The target was an SCP2 domain-containing protein from Comamonadaceae.

Target sequence: MSSHTTHTSLAERFASLAPHVNANACLVHRGRALTADLVIVVGTARFLLRIHQGEVVEVTQRFALFHPCALFVQGTAKAWERLWEKVPPPGWHDLFALHKRGEMVIEGDTRLLFSHLQYLKDVLEMPRHVPADA

Starting minibinder sequence: GNDEFARRAARRMVEIIDDLDDDDRFAILKYLVQFAHEYGILDEVVEIVRSDGNFKSYFDEYYEDVADEYDREAVEAFRRAI

Predicted structure:
Amino acid sequence: MSSHTTHTSLAERFASLAPHVNANACLVHRGRALTADLVIVVGTARFLLRIHQGEVVEVTQRFALFHPCALFVQGTAKAWERLWEKVPPPGWHDLFALHKRGEMVIEGDTRLLFSHLQYLKDVLEMPRHVPADA
Amino acid sequence: GNDEFARRAARRMVEIIDDLDDDDRFAILKYLVQFAHEYGILDEVVEIVRSDGNFKSYFDEYYEDVADEYDREAVEAFRRAI
């Protein structure tokens, strides 16, 4: 099925995030103090991203509507598409640039967000570094 | 709106900066400059960071690294303002 596709959807790219994060031992180690549930919306696809001591242990679209989460990050499909380009255009290159444009909503525990900011950015930007069809 | 988020973010970043290790502190210094510049709130961010007596010392320690990774002119303007 997927072997016939030359293009992977944004939702599919996000859904396959965990192996890529978890294979990066340096990244997992940097996030070792973070255990939290995040809700990430990629266009219309709504994901629960569960992190345990820097390891992504679950990425699922099947979870309760009001599941408690530490952070909520919602971006338009265009926002995530641009963010995940190998060389993103200026103004589309990181979460806060997207937030400034009104293309991304970031809400929740700001202490957690800024205490782990580089880790969280690296995790959410991981598809940028994964070649299409990889 | 979006500038309210940036002001709240800047206050949070300053509240935690003393507790961070060197790598995380460097990241926060860079993002404070980025927020001041990109959201057009330099004066407000300067007031926020001045509430932390250690901030200028942290910023001066990492100045060249921040200027190498972000818009040098913006970093220089930020340094002059704090």
């Amino acid at each position: 099925m997927s072997s016939h596709t030359t293009h992977t959807s944004l939702a599919e790219r996000f859904a396959s995030l965990a192996p890529h994060v978890n294979a990066n031992a340096c990244l997992v180690h940097r996030g070792r103090a973070l255990t939290a549930d995040l809700v990430i919306v990629v266009g219309t696809a709504r994901f629960l991203l569960r992190i345990h001591q820097g390891e992504v242990v679950e990425v699922t679209q099947r979870f309760a509507l009001f599941h408690p989460c530490a952070l909520f990050v919602q971006g338009t499909a265009k926002a995530w598409e641009r963010l995940w380009e190998k060389v993103p255009p200026p103004g589309w290159h990181d979460l806060f640039a997207l937030h400034k444009r009104g293309e991304m909503v970031i809400e929740g525990d700001t202490r957690l967000l800024f205490s782990h900011l580089q880790y969280l950015k690296d995790v959410l930007e991981m598809p940028r570094h994964v070649p299409a069809d990889a | 709106g979006n500038d309210e988020f940036a002001r709240r973010a800047a206050r949070r970043m300053v509240e935690i900066i003393d507790d961070l290790d060197d790598d995380d502190r460097f990241a926060i210094l860079k993002y404070l400059v980025q927020f001041a510049h990109e959201y057009g709130i330099l004066d407000e961010v300067v007031e926020i960071v001045r509430s932390d007596g250690n901030f200028k010392s942290y910023f001066d320690e990492y100045y060249e690294d921040v200027a190498d990774e972000y818009d040098r002119e913006a970093v220089e303007a930020f340094r002059r303002a704090i």

All structures and effects on binding described here came from computation rather than experiment.

The first mutant carried D24N in the binder's second helix, where Asp24 only grazed the target's Ser115. It was predicted to bind more tightly and became the current lead. Asn24 lay lightly against a longer stretch of the target, Ser115 through Gln118. With no firm new contact, the benefit may have come from removing a charge at the edge of the interface.

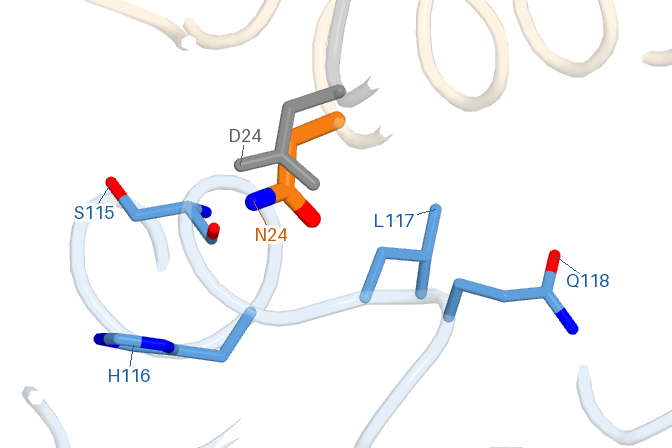
D24N beside target Ser115, His116, Leu117 and Gln118, with the old side chain gray, the new one orange and target residues blue. These views use one predicted model apiece and draw its polar contacts as dashes; some don't hold up in repeat predictions, and the text doesn't count them.

Next came D19W with E38D. In the current lead, Asp19 in the first helix had no steady target contact, while Glu38 in the second rested against the target's Lys100. The pair gave a predicted loss and was dropped. Trp19 found no partner, Asp38 made a backbone hydrogen bond with Lys100, and the binder's Phe5 lost contact with target Ile106. Neither edit could be blamed individually.

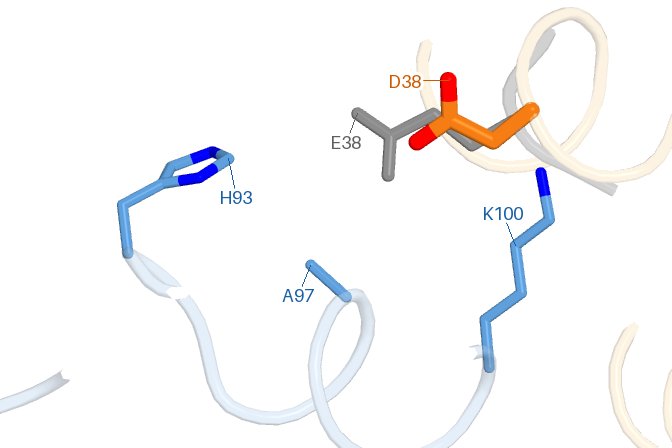
E38D with target His93, Ala97 and Lys100.

E15A replaced a first-helix glutamate that made no consistent contact with the target. The modelled interaction got weaker. Ala15 made no contact either, but elsewhere binder Phe5 left target Ile106, binder Tyr39 lost its hydrogen bond to target His99, and binder Asp23 met target Arg30. Any effect was probably indirect, perhaps a shift in how the binder sat.

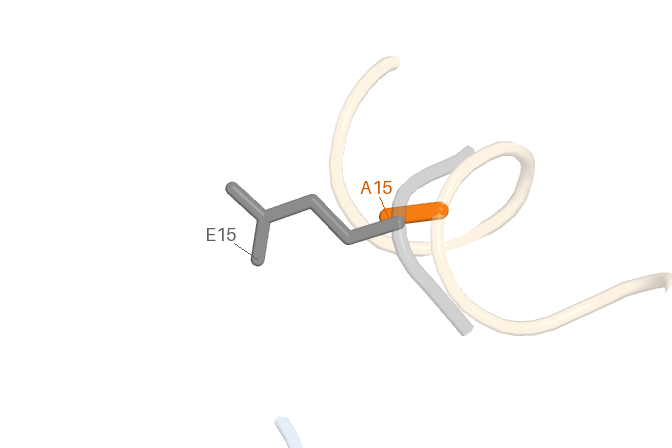
E15A, with no target residue near enough to draw.

N2A removed a loop asparagine near the binder's N-terminus that hydrogen-bonded to the backbone of target Lys100. Predicted affinity was essentially unchanged, and the edit was not kept. Ala2 had no stable contact, and the Phe5 contact with target Ile106 disappeared again, suggesting that neither interaction was essential.

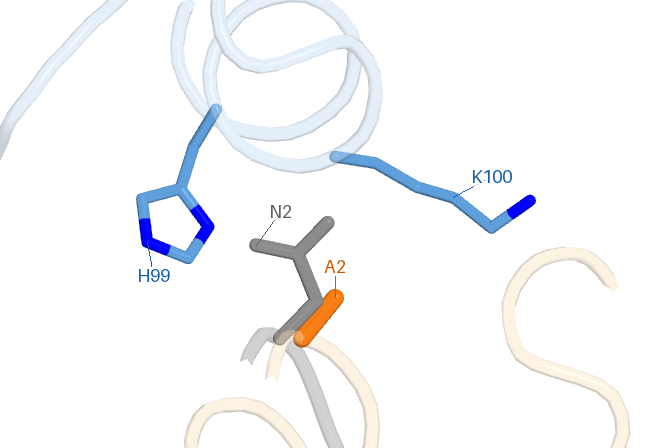
N2A near target His99 and Lys100.

A27R and Y31W were made together in the second helix. Ala27 had just reached the target's Gln118, whereas Tyr31 lay against target Phe96, Leu117 and Lys121 and hydrogen-bonded to that lysine. The result was a large predicted loss. The binder could not be placed reliably, so no new contacts could be read. Arginine may have been repelled by Lys121, or tryptophan, bulkier and lacking a hydroxyl, may have fitted the tyrosine's site poorly.

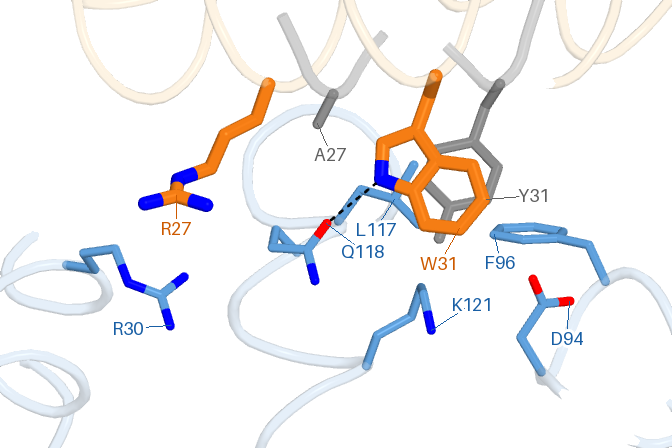
Y31W and A27R with target Arg30, Asp94, Phe96, Leu117, Gln118 and Lys121.

Another second-helix mutant combined F35Y and E38Y, at residues that had leaned on the target's Phe96 and Lys100, respectively. It was predicted to bind far more weakly. The modelled complex was too uncertain to interpret. Burying a hydroxyl against Phe96 could have been costly, as could trading an acid for a large ring beside Lys100, but the two effects were not separated.

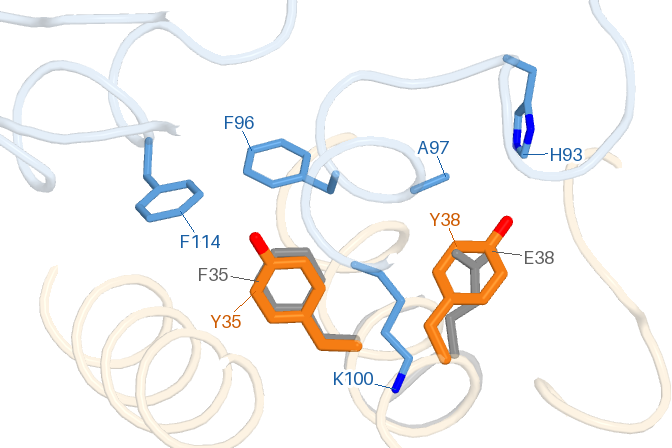
E38Y and F35Y with target His93, Phe96, Ala97, Lys100 and Phe114.

Q34E put a charge on a second-helix residue that brushed the target's Asp94, Phe96 and Ala97. This edit was expected to reduce affinity. Glu34 held no steady contact, and the binder lost both the Phe5 contact with Ile106 and the Tyr39 hydrogen bond to His99. Repulsion from Asp94 was a plausible cause, since glutamate closely matches glutamine in size.

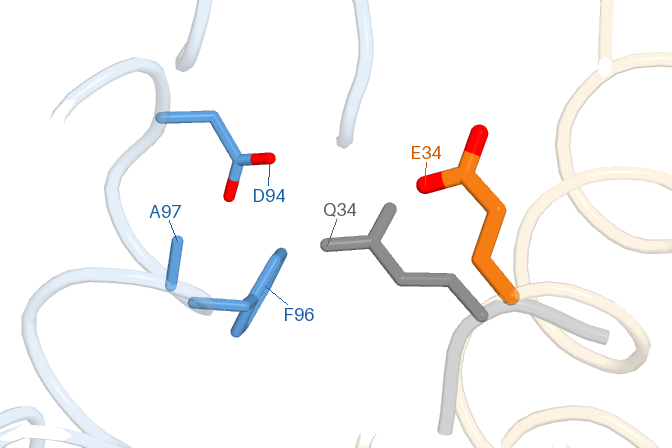
Q34E beside target Asp94, Phe96 and Ala97.

A9S and A27L changed two binder alanines: Ala9 in the first helix sat against target Phe114, and Ala27 in the second scarcely reached target Gln118. The modelled interaction got much stronger, and this mutant became the current lead, carrying D24N with it. Ser9 kept the Phe114 contact, while Leu27 packed against the target's Leu117, Gln118 and Lys121. Leucine plausibly covered nonpolar surface that alanine was too short to reach, although neither edit was tested alone.

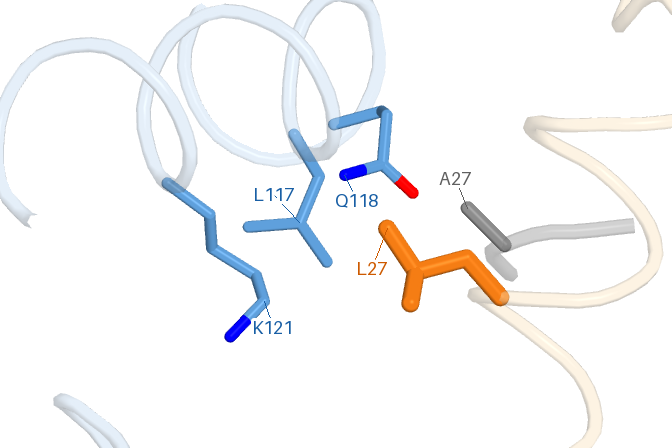
A27L with target Leu117, Gln118 and Lys121.

Y39Q replaced the second-helix tyrosine that hydrogen-bonded to target His99 and lay against target Lys100. A predicted loss followed. Gln39 still touched Lys100 but made no bond to His99, and new hydrogen bonds from binder Tyr31 to Asp94 and binder Glu38 to Lys100 did not compensate. Glutamine is also polar, but it probably lacked the reach and broad ring that suited this site.

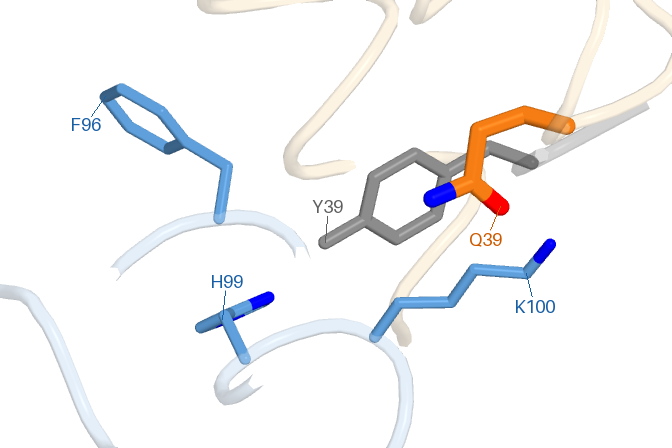
Y39Q with target Phe96, His99 and Lys100.

I16L was paired with L20F. Ile16 in the first helix nestled against the target's Arg111, Phe114 and Ser115, and Leu20 in the following loop skimmed the latter two. Together the edits were expected to reduce affinity sharply. No trustworthy binding arrangement emerged. Both positions stayed hydrophobic, so shape was the likely problem, whether from leucine's different branching or phenylalanine's bulk.

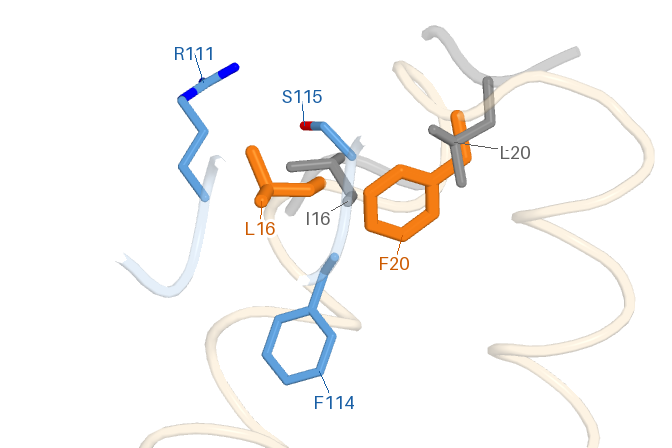
I16L and L20F near target Arg111, Phe114 and Ser115.

R12T shortened a first-helix arginine that hydrogen-bonded to target Thr110 and contacted Thr110, Arg111 and Phe114, with its positive charge close to that of Arg111. The edit was expected to enhance affinity and joined the current lead. Thr12 gave up Phe114 but kept the hydrogen bond and the packing against Thr110 and Arg111. Relief of charge repulsion probably outweighed the lost contact.

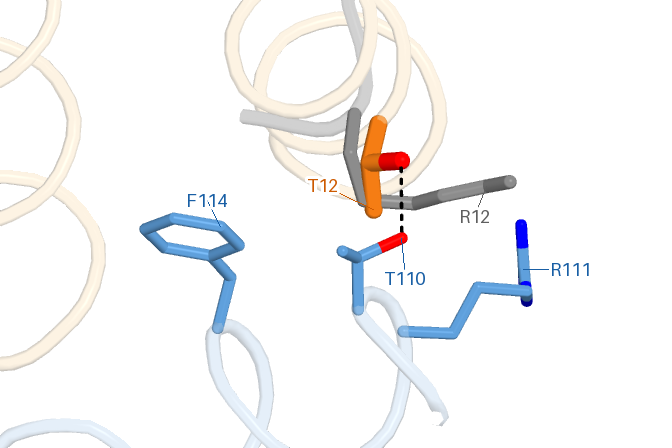
R12T with target Thr110, Arg111 and Phe114.

N2A was then tried on this new lead, in which Asn2 no longer had a steady target contact. Predicted binding stayed about the same. Ala2 grazed target His99, and binder Tyr31 stopped packing against target Asp94. As before, the N-terminal side chain seemed to matter little, and asparagine was retained.

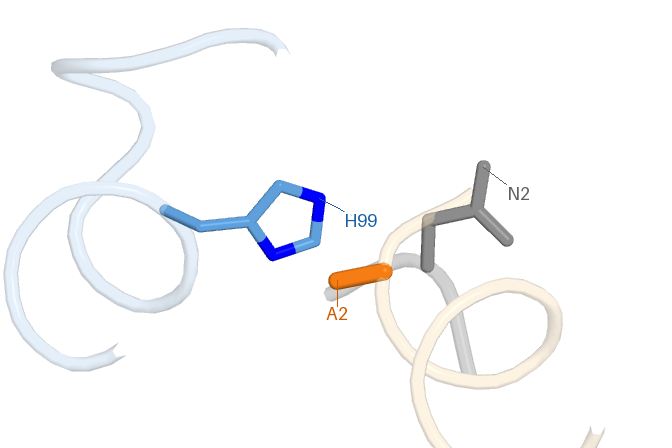
N2A near target His99.

R79L altered the binder's fifth helix, where Arg79 had no lasting contact with the target. It brought no appreciable predicted gain or loss and was set aside. Leu79 made no contact either, so the added hydrophobic surface presumably had nothing on the target to cover.

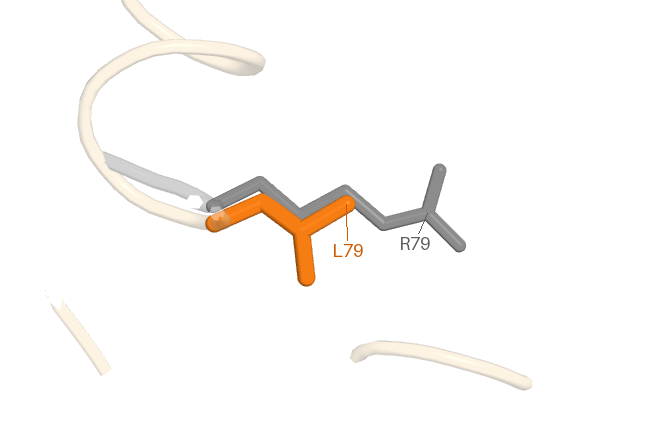
R79L, with no target residue within drawing range.

S9D introduced an acid where the binder's Ser9 sat against target Phe114. The modelled interaction became much weaker. Asp9 still touched that ring, but binder Phe5 lost target Phe96 and Ile106, and binder Thr12 lost its hydrogen bond to Thr110. Binder Asn24 gained a hydrogen bond to the Ser115 backbone. Alanine and serine had both been accommodated here, so burying a carboxylate against an aromatic surface probably unsettled the first helix.

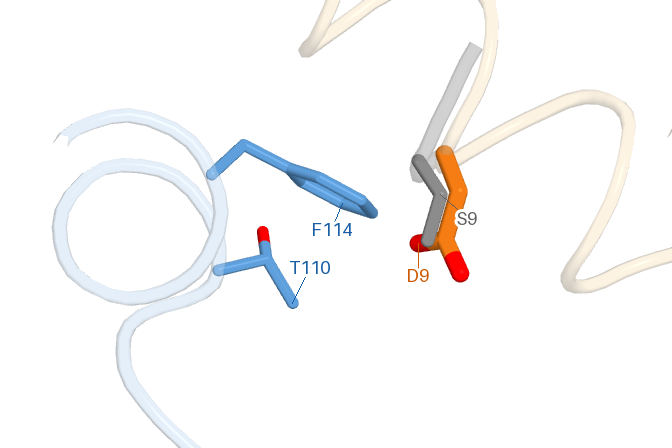
S9D with target Thr110 and Phe114.

E38D returned on its own, at a point when Glu38 only lightly touched target Lys100. Predicted affinity hardly moved, and glutamate stayed. Asp38 packed against the lysine, so either acid appeared acceptable. This hinted that D19W had caused the earlier predicted loss, although the lead had changed in between.

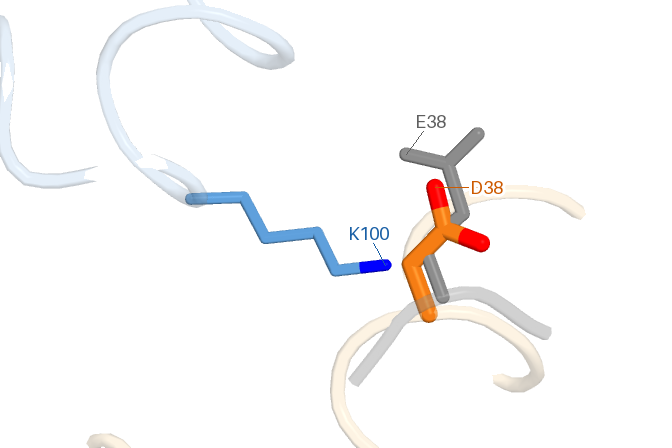
E38D beside target Lys100.

E15K reversed the charge of the binder's Glu15, which by now formed a salt bridge with target Arg111. The mutant was predicted to bind about as tightly as the current lead and was not adopted. Lys15 made only glancing contact with Arg111. The salt bridge was apparently worth little, perhaps because it was exposed to water and a flexible lysine could turn away.

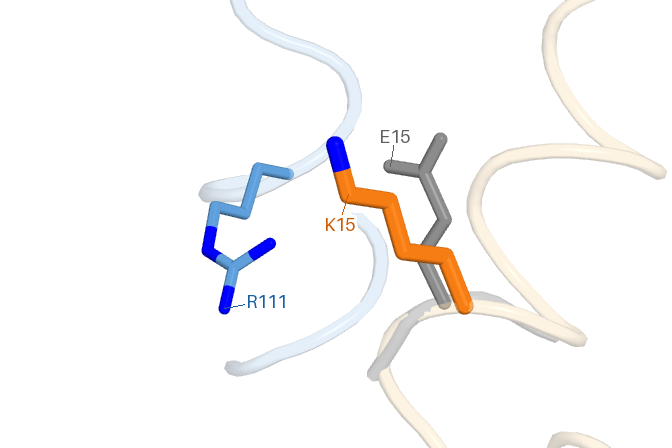
E15K beside target Arg111.

E15A was combined with L42F, changing both that salt-bridging glutamate and a third-helix leucine with no steady target contact. The modelled interaction was largely unchanged, and neither edit was kept. Ala15 just reached target Arg111, and Phe42 found no partner. The salt bridge again looked dispensable, and the earlier predicted loss from E15A may have depended on the surrounding sequence.

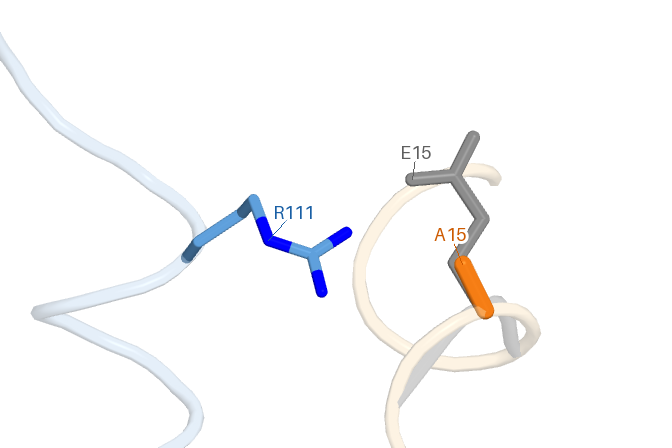
E15A near target Arg111.

T12D placed an acid where binder Thr12 hydrogen-bonded to target Thr110 and packed against Thr110 and Arg111. Predicted affinity remained level, so threonine stayed. Asp12 kept the hydrogen bond and the Arg111 contact and added a salt bridge to that arginine, but it no longer packed against Thr110. These changes may have cancelled, suggesting that removing arginine mattered more than supplying an opposite charge.

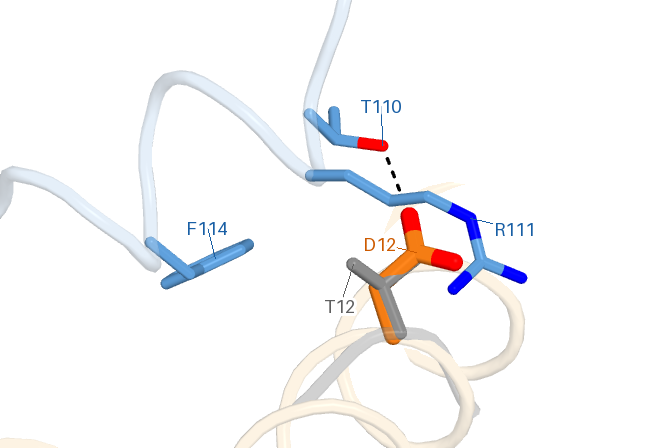
T12D with target Thr110, Arg111 and Phe114.

The best design overall carried A9S, R12T, D24N and A27L. It was predicted to bind much more tightly than the starting design, with a confidently modelled interface.

Final sequence: GNDEFARRSARTMVEIIDDLDDDNRFLILKYLVQFAHEYGILDEVVEIVRSDGNFKSYFDEYYEDVADEYDREAVEAFRRAI

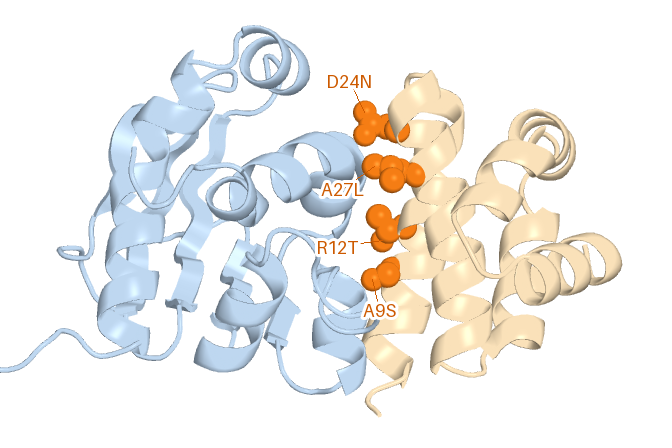
The whole final complex, with the target pale blue, the binder pale orange and side chains that differ from the start as orange spheres.

The predictions favored a binder whose first two helices covered the target's nonpolar surface around Phe96, Phe114 and Leu117. Binder Ser9, Met13, Ile16 and Ile28 surrounded Phe114, while Phe5, Tyr31 and Phe35 met Phe96. Position 9 suited a small, uncharged side chain. Leucine at 27, reaching target Leu117 and Gln118, was part of the one large predicted gain. Tyrosine supplied both packing and hydrogen bonds at 31, toward target Asp94 and Lys121, and at 39, toward His99 and Lys100. Position 12 favored a short polar residue, threonine or aspartate, able to bond to target Thr110, and position 24 favored neutral asparagine over aspartate.

The predictions argued against an acid at binder position 9 beside Phe114 or at 34 near Asp94, against arginine at 12 beside Arg111, and against replacing Tyr39 with glutamine. They also disfavored the paired edits at 16 and 20, 27 and 31, and 35 and 38, which added bulk or changed shape at the interface, though the responsible member of each pair remained unknown. Editing positions 2 and 79 or forming salt bridges to Arg111 offered little predicted benefit compared with close nonpolar packing and the removal of badly placed charges.